# Nanobody variants against ribosomal silencing factor RsfS

The target was ribosomal silencing factor RsfS from Bacillota.

Target sequence: MTSLELAKEAVQILDKKKGMDLKLIGIRDISVLADYFVIATGTSSTHVKALADEVEFQLKERHSIATEHTEGYRSNSWILLDYGNVIVHVFTEESRAFYDLDRLWQDGETVDITEILKANEE

Starting nanobody, numbered sequentially along the chain: QLQLVETGGGLVKPGGSLRLSCVVSGFISEQPLNAWVRQAPGKELEWVSDILLNGLLIYYADSVKGRFTISTDNAKNTLYLQMSSLKPEDTAVYYCARKEDDDGKFVLYWGQGTQVTVSS

The two are predicted to dock like this:
């Protein structure tokens, strides 16, 4: 499974679980440590946890893929799921605004996820 | 509780180099965002550089790209700014800053600042 396929699957899972403001960003050209960020927003700390749990559950069940590292489960304001070349970030709206990370990935390549979002509307 | 202490400032000639250090002590969260911020005389704060997760992503202001390098040493809880090819317009007080999530309470911590003066 390629890093892009894994990242796209994480987007599909997050969208199906009603994650908001979804982004898939190629960062290979701006980072030596990872290839893709997947970014989502939850409506609450409870929703953030549910989103992150669903990604972990589905990737493990579908592909036997586990995180290499996780962070943020103490407060559920910003959960990070590290899959090596793919990093999944789930924020509350408040934490996403506070950390204001857009400048860190502004030179990344936004990957078109329109087909994933359309497929899930059914 | 959390304290940030900058060192390494001083007087340097144009074209020179300095290395700033910021030692972080006290409570340390899982997902820090560390930064260097400067304020030149009579000017607003300028976010010079950010570093996420030990260099996963790094930001530099256009004014310092190619001349400044941010890094961390987590074993020593230290943030660095290597400054090269210094210019008079780099003269400022340099602060280290750290964004923390303290159990759902978002806090921006600042050091006391260190003066960098670039003058012939």
């Amino acid at each position: 499974m390629t890093s892009l396929e894994l990242a796209k699957e994480a987007v599909q899972i997050l969208d199906k679980k009603k994650g908001m403001d979804l982004k898939l960003i190629g960062i290979r050209d701006i980072s030596v440590l990872a290839d893709y960020f997947v970014i989502a927003t939850g409506t609450s700390s409870t929703h953030v946890k549910a989103l992150a749990d669903e990604v972990e559950f589905q990737l493990k069940e579908r592909h036997s893929i586990a995180t290499e590292h996780t962070e943020g489960y103490r407060s559920n304001s910003w959960i990070l799921l590290d899959y090596g070349n793919v990093i999944v970030h789930v924020f509350t709206e408040e934490s996403r605004a506070f950390y204001d990370l857009d400048r860190l990935w502004q030179d990344g390549e936004t990957v078109d996820i329109t087909e994933i979002l359309k497929a899930n509307e059914e | 509780q959390l304290q940030l202490v900058e060192t390494g400032g001083g007087l340097v000639k144009p074209g020179g180099s300095l290395r700033l250090s910021c030692v972080v002590s006290g409570f340390i969260s899982e997902q820090p965002l560390n930064a260097w911020v400067r304020q030149a005389p009579g000017k607003e704060l300028e976010w010079v550089s950010d570093i996420l997760l030990n260099g996963l992503l790094i930001y530099y202001a256009d004014s310092v790209k190619g001349r400044f390098t941010i890094s961390t040493d987590n074993a020593k809880n230290t943030l660095y700014l290597q400054m090269s090819s210094l210019k008079p317009e780099d003269t400022a007080v340099y602060y280290c800053a750290r964004k923390e999530d303290d159990d759902g309470k978002f806090v921006l911590y600042w050091g006391q600042g260190t003066q960098v003066t670039v003058s012939s």

All structures and binding changes were computed rather than measured, and reflect how a predictive model rated each variant's interface.

## 1. Gln31Leu

Gln31, in the binder's CDR1, lay against target Glu71 and Trp78 and hydrogen-bonded to the backbone of Gly72 and Trp78. Replacing it with leucine gave a better predicted binder, which became the baseline. Leu31 gave up the hydrogen bonds but kept contact with Glu71 and Trp78 and also reached target Leu80. The added nonpolar contact probably outweighed the polar bonds lost.

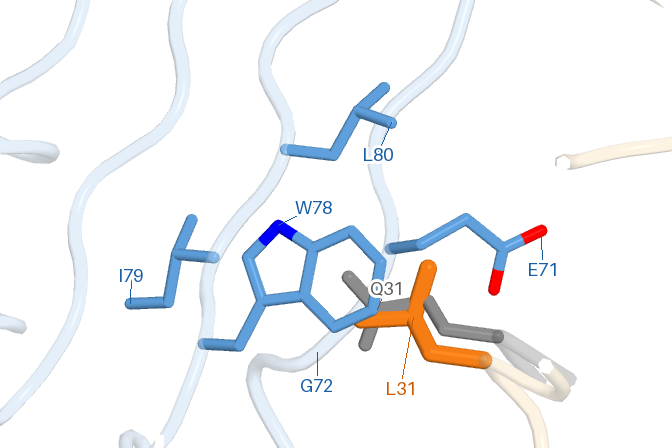
Gln31Leu, with the old side chain in gray, the new one in orange, and target residues including Glu71, Trp78 and Leu80 in blue. Throughout, dashed lines are the polar contacts of just the one model drawn; only those that persist from model to model count as bonds in the text.

## 2. Gly104Ala

This edit added a methyl group to binder Gly104, a CDR3 residue that grazed target Ser75 and Ser77. Predicted binding was essentially unchanged, and glycine was retained. Ala104 only brushed Ser75, suggesting that the methyl found little to engage.

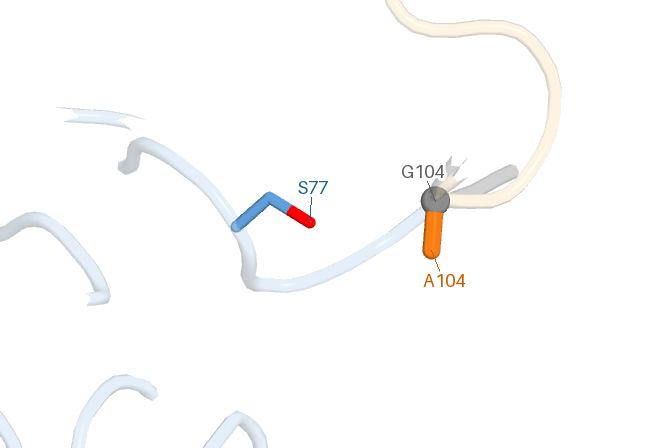
Gly104Ala beside target Ser77.

## 3. Tyr59Arg

Binder Tyr59, in CDR2, rested against target Arg103 and Leu104 and was changed to arginine. The design was a far poorer predicted binder and was dropped. Its pose was too uncertain for new contacts to be described. Plausibly, the edit removed a useful aromatic surface while bringing a positive charge close to Arg103.

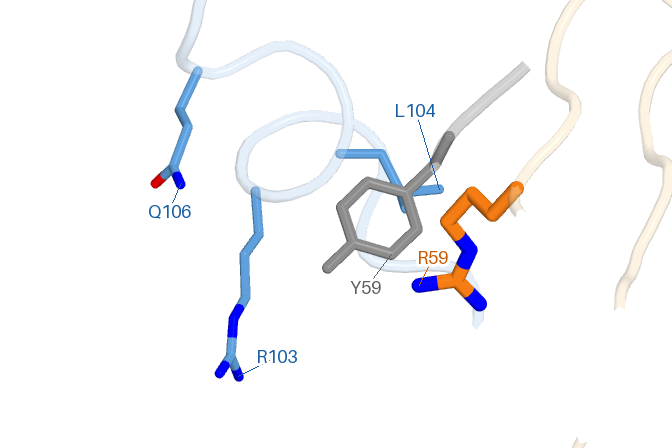
Tyr59Arg with target Arg103, Leu104 and Gln106.

## 4. Glu30Tyr

Tyrosine replaced binder Glu30 in CDR1. The glutamate had touched target Gly72 and Arg74, hydrogen-bonded to the Gly72 backbone and sat near the similarly charged Glu71. The design performed about as well as the baseline in silico and was not adopted. Tyr30 contacted only Glu71, and a salt bridge between binder Lys65 and target Asp107 disappeared. Any relief of charge repulsion may have been offset by the lost contacts.

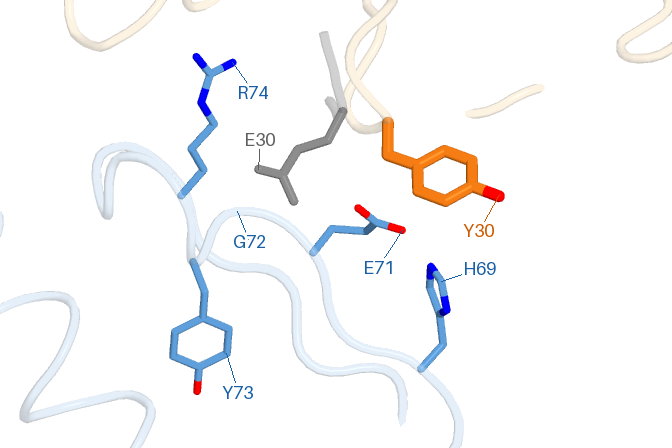
Glu30Tyr near target Glu71, Gly72 and Arg74.

## 5. Phe106Leu

In the binder's CDR3, Phe106 contacted target Ser77 and the helical residues Glu94, Ser95, Phe98 and Tyr99. With leucine in its place, the design outperformed the baseline in silico, and the edit was carried forward. Leu106 kept the helical contacts but no longer reached Ser77, and the salt bridge from binder Lys65 to target Asp107 was lost. A smaller hydrophobic side chain may fit this surface more comfortably, although the contacts alone did not explain the gain.

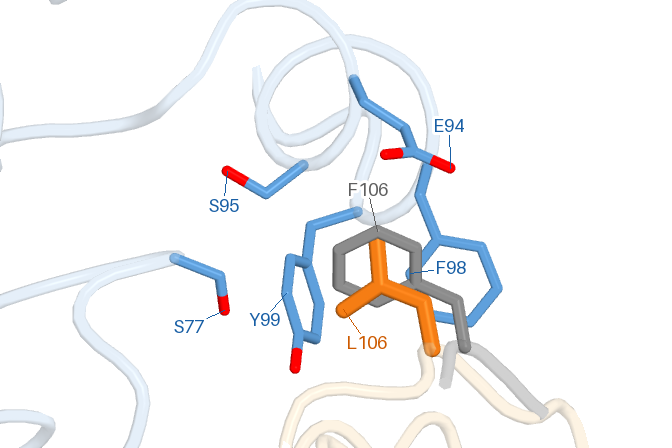
Phe106Leu among target Ser77, Glu94, Ser95, Phe98 and Tyr99.

## 6. Glu30Val

Binder Glu30, which in the new baseline lay against target Glu71 despite their shared charge, was changed to valine. The edit was expected neither to help nor to hurt, so glutamate stayed. Val30 still touched Glu71, now without the like-charge pairing, which suggested that the repulsion had cost little.

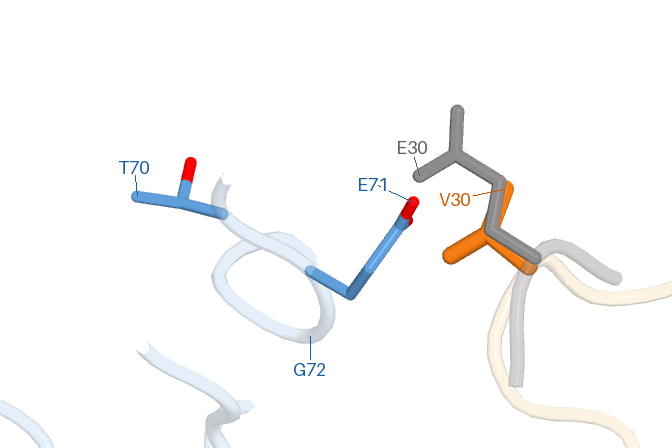
Glu30Val alongside target Thr70, Glu71 and Gly72.

## 7. Glu100Gln

Glutamine was substituted for binder Glu100, a CDR3 residue in marginal contact with target Phe98 and Tyr99. The result was a better predicted binder and the next baseline. Gln100 remained just as peripheral. Elsewhere, binder Asp50 gained contact with target Leu104, and binder Lys99 lost a hydrogen bond to the backbone of target Tyr99. These shifts offered no clear explanation, though removing a negative charge may suit a site with several acidic residues.

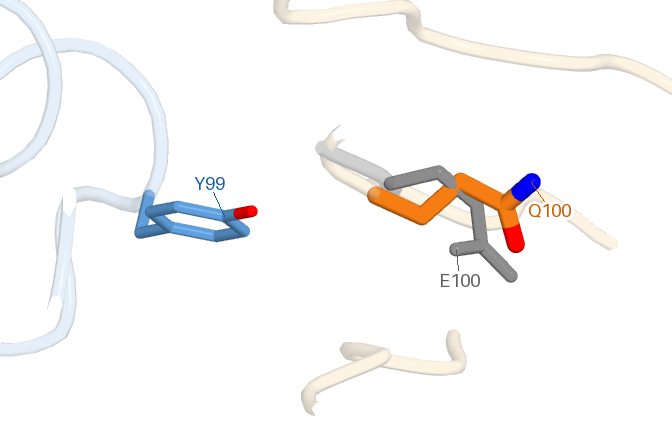
Glu100Gln next to target Tyr99.

## 8. Val107Glu

Binder Val107, in CDR3, only skimmed target Phe98 before being changed to glutamate. In silico the design was roughly level with the baseline, which was kept. Glu107 made similarly slight contact, and binder Asp50 no longer touched target Leu104. The position was probably exposed enough to tolerate a charge.

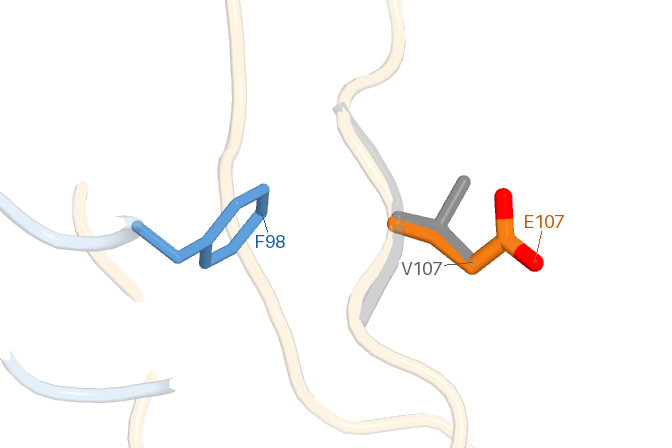
Val107Glu beside target Phe98.

## 9. Leu31Val

This edit shortened binder Leu31, which contacted target Glu71, Trp78 and Leu80, to valine. The design underperformed in silico by a wide margin and was set aside. Val31 still met Glu71 and Trp78 but fell short of Leu80. Binder Glu30 gained contact with target Gly72, while binder Asp50 lost its contact with target Leu104. Together with Gln31Leu, this suggested that the position needs reach as well as hydrophobicity.

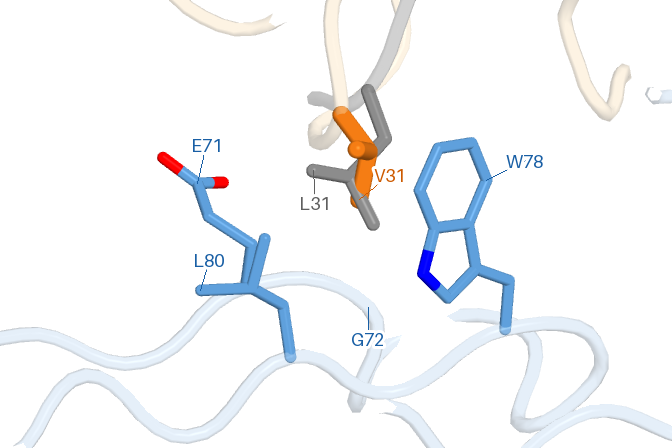
Leu31Val with target Glu71, Gly72, Trp78 and Leu80.

## 10. Leu57Trp

Leu57, in the binder's CDR2, nestled among target Ile30, Phe37, Leu104 and Trp105. Exchanging it for tryptophan produced a poorer predicted binder, and leucine was retained. Trp57 lost Ile30 but kept the other contacts. Binder Leu52 also separated from target Phe37 and Leu104, and binder Asp101 lost its backbone hydrogen bond to target Tyr99. The bulky ring probably unsettled the surrounding fit, and new contacts from binder Glu30 to target Gly72 and Arg74 apparently did not compensate.

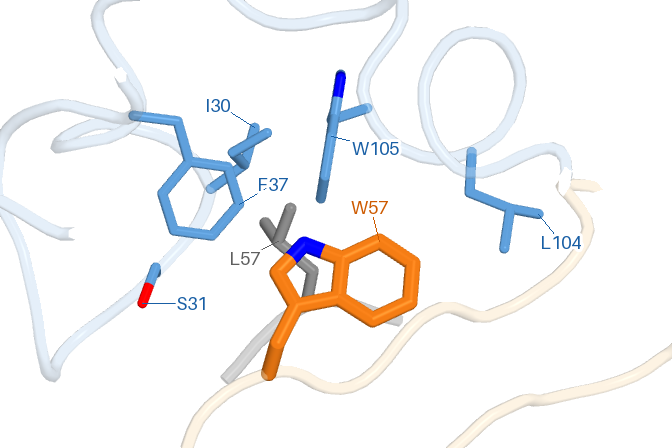
Leu57Trp among target Ile30, Phe37, Leu104 and Trp105.

## 11. Leu106Glu

Glutamate replaced binder Leu106, which sat against target Glu94, Ser95, Phe98 and Tyr99. The edit was expected to hurt binding and was not kept. Glu106 hydrogen-bonded to target Ser77 and still touched Phe98 and Tyr99, but lost Glu94 and Ser95. Binder Asp50, Leu53 and Asp101 also lost interactions with target Leu104, Leu80 and Ser77, respectively. A carboxylate was probably a poor match for an aromatic surface next to the acidic Glu94.

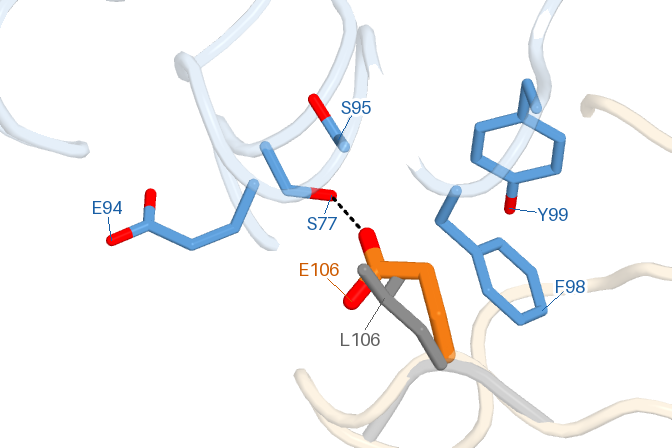
Leu106Glu with target Ser77, Glu94, Ser95, Phe98 and Tyr99.

## 12. Pro32Tyr

Binder Pro32, a CDR1 residue with no consistent contact with the target, was changed to tyrosine. This design outperformed the baseline in silico and replaced it. Tyr32 made only glancing contact with target Trp78. Binder Leu52 traded target Leu104 for Leu101, and binder Leu53 lost contact with target Leu80. With so little new direct contact, the benefit may have been indirect, perhaps through a change in loop shape once proline's backbone constraint was removed.

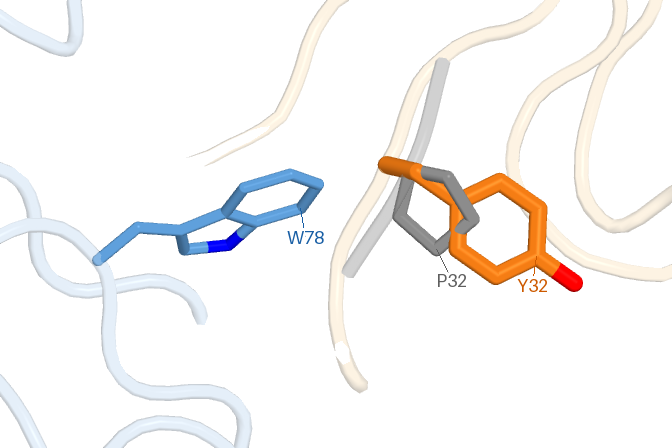
Pro32Tyr near target Trp78.

## 13. Lys99Tyr

The binder's CDR3 residue Lys99 lay along target Phe98 and Tyr99, hydrogen-bonded to the Phe98 backbone and sat near the positively charged Arg103. A design with tyrosine at this position underperformed in silico, leaving the baseline unchanged. The new ring touched both target aromatics but lacked the hydrogen bond. That bond may have been worth more than relief from repulsion by Arg103.

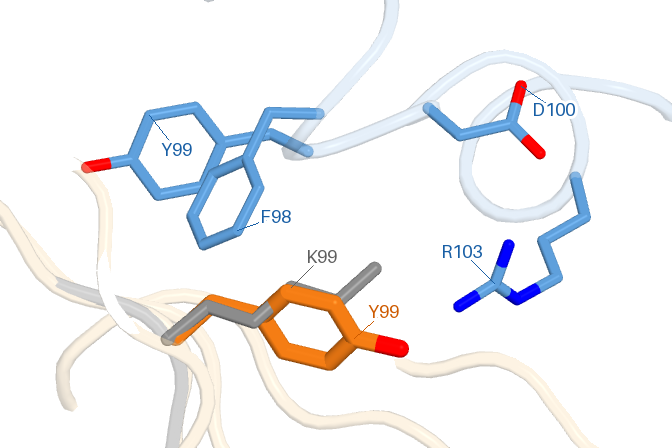
Binder edit Lys99Tyr with target Phe98, Tyr99, Asp100 and Arg103.

## 14. Leu56Arg

Arginine replaced binder Leu56 in CDR2, which contacted target Leu33 and Phe37 and made a backbone hydrogen bond to Ser31. The edit was expected to hurt binding severely and was discarded. Arg56 kept the Ser31 bond and Leu33 contact, and added hydrogen bonds to the target backbone at Leu33 and Gly84 and a salt bridge with Asp82. However, both it and binder Leu52 lost target Phe37, amid other shifts at binder Glu30 and Leu53. The new polar bonds probably could not repay the lost hydrophobic contact and the cost of drawing a charge out of water.

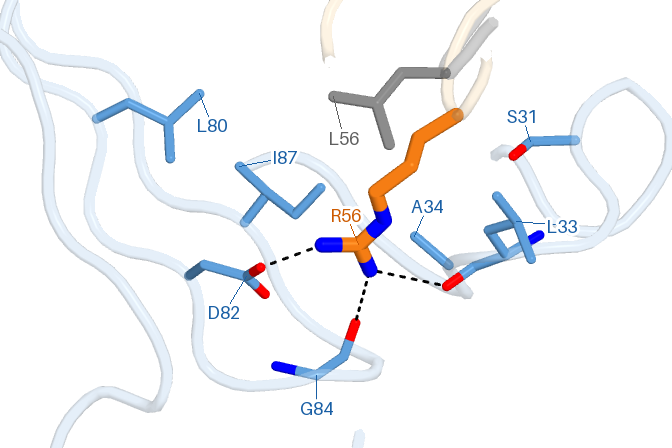
Leu56Arg among target Ser31, Leu33, Asp82 and Gly84.

## 15. Tyr59Trp

Binder Tyr59, still resting against target Arg103 and Leu104, was enlarged to tryptophan. The design was a comparable predicted binder, and tyrosine was kept. Trp59 touched the same residues. Set beside Tyr59Arg, this suggested that an aromatic face matters more here than the particular ring.

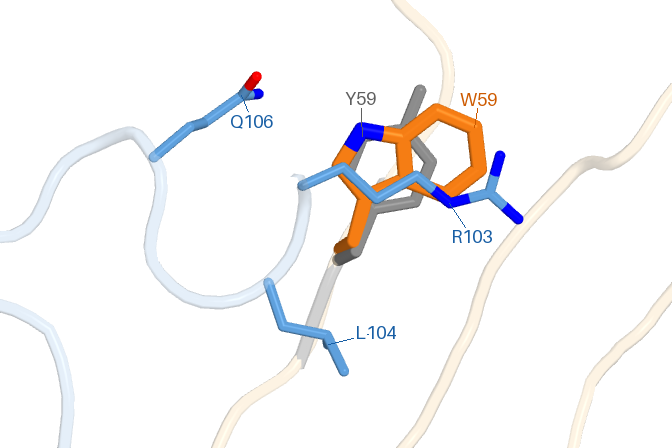
Tyr59Trp alongside target Arg103, Leu104 and Gln106.

## Final design and target preferences

The best design was design 12, which combined Gln31Leu, Pro32Tyr, Glu100Gln and Phe106Leu. It was a far better predicted binder than the starting nanobody, and its interface was modelled with confidence.

Final sequence: QLQLVETGGGLVKPGGSLRLSCVVSGFISELYLNAWVRQAPGKELEWVSDILLNGLLIYYADSVKGRFTISTDNAKNTLYLQMSSLKPEDTAVYYCARKQDDDGKLVLYWGQGTQVTVSS

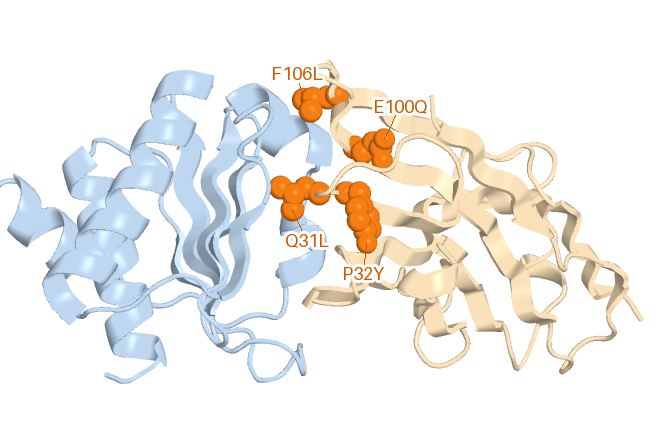
The final complex, with the target in pale blue, the binder in pale orange and the side chains that differ from the start as orange spheres.

The predictions favored a largely hydrophobic interface built from closely fitted side chains. Leucine was the best residue tried at binder position 31, reaching target Trp78 and Leu80; at 56 and 57, covering the patch around target Phe37; and at 106, against target Phe98 and Tyr99. Position 59 favored an aromatic ring over target Arg103 and Leu104, and position 99 a lysine able to bond to the target backbone. Binder Asp50 and Asp101 supplied further polar links, to target Arg103 and to Ser75 and Ser77 respectively, but were never varied.

At the binder's margins, the predictions preferred tyrosine to proline at 32 and glutamine to glutamate at 100, and were indifferent to the edits tried at 30, 104 and 107. They argued against shortening the side chain at 31, adding bulk at 57, giving up the hydrogen bond at 99, or introducing charge at 56, 59 or 106, even where the charged residue formed new polar bonds.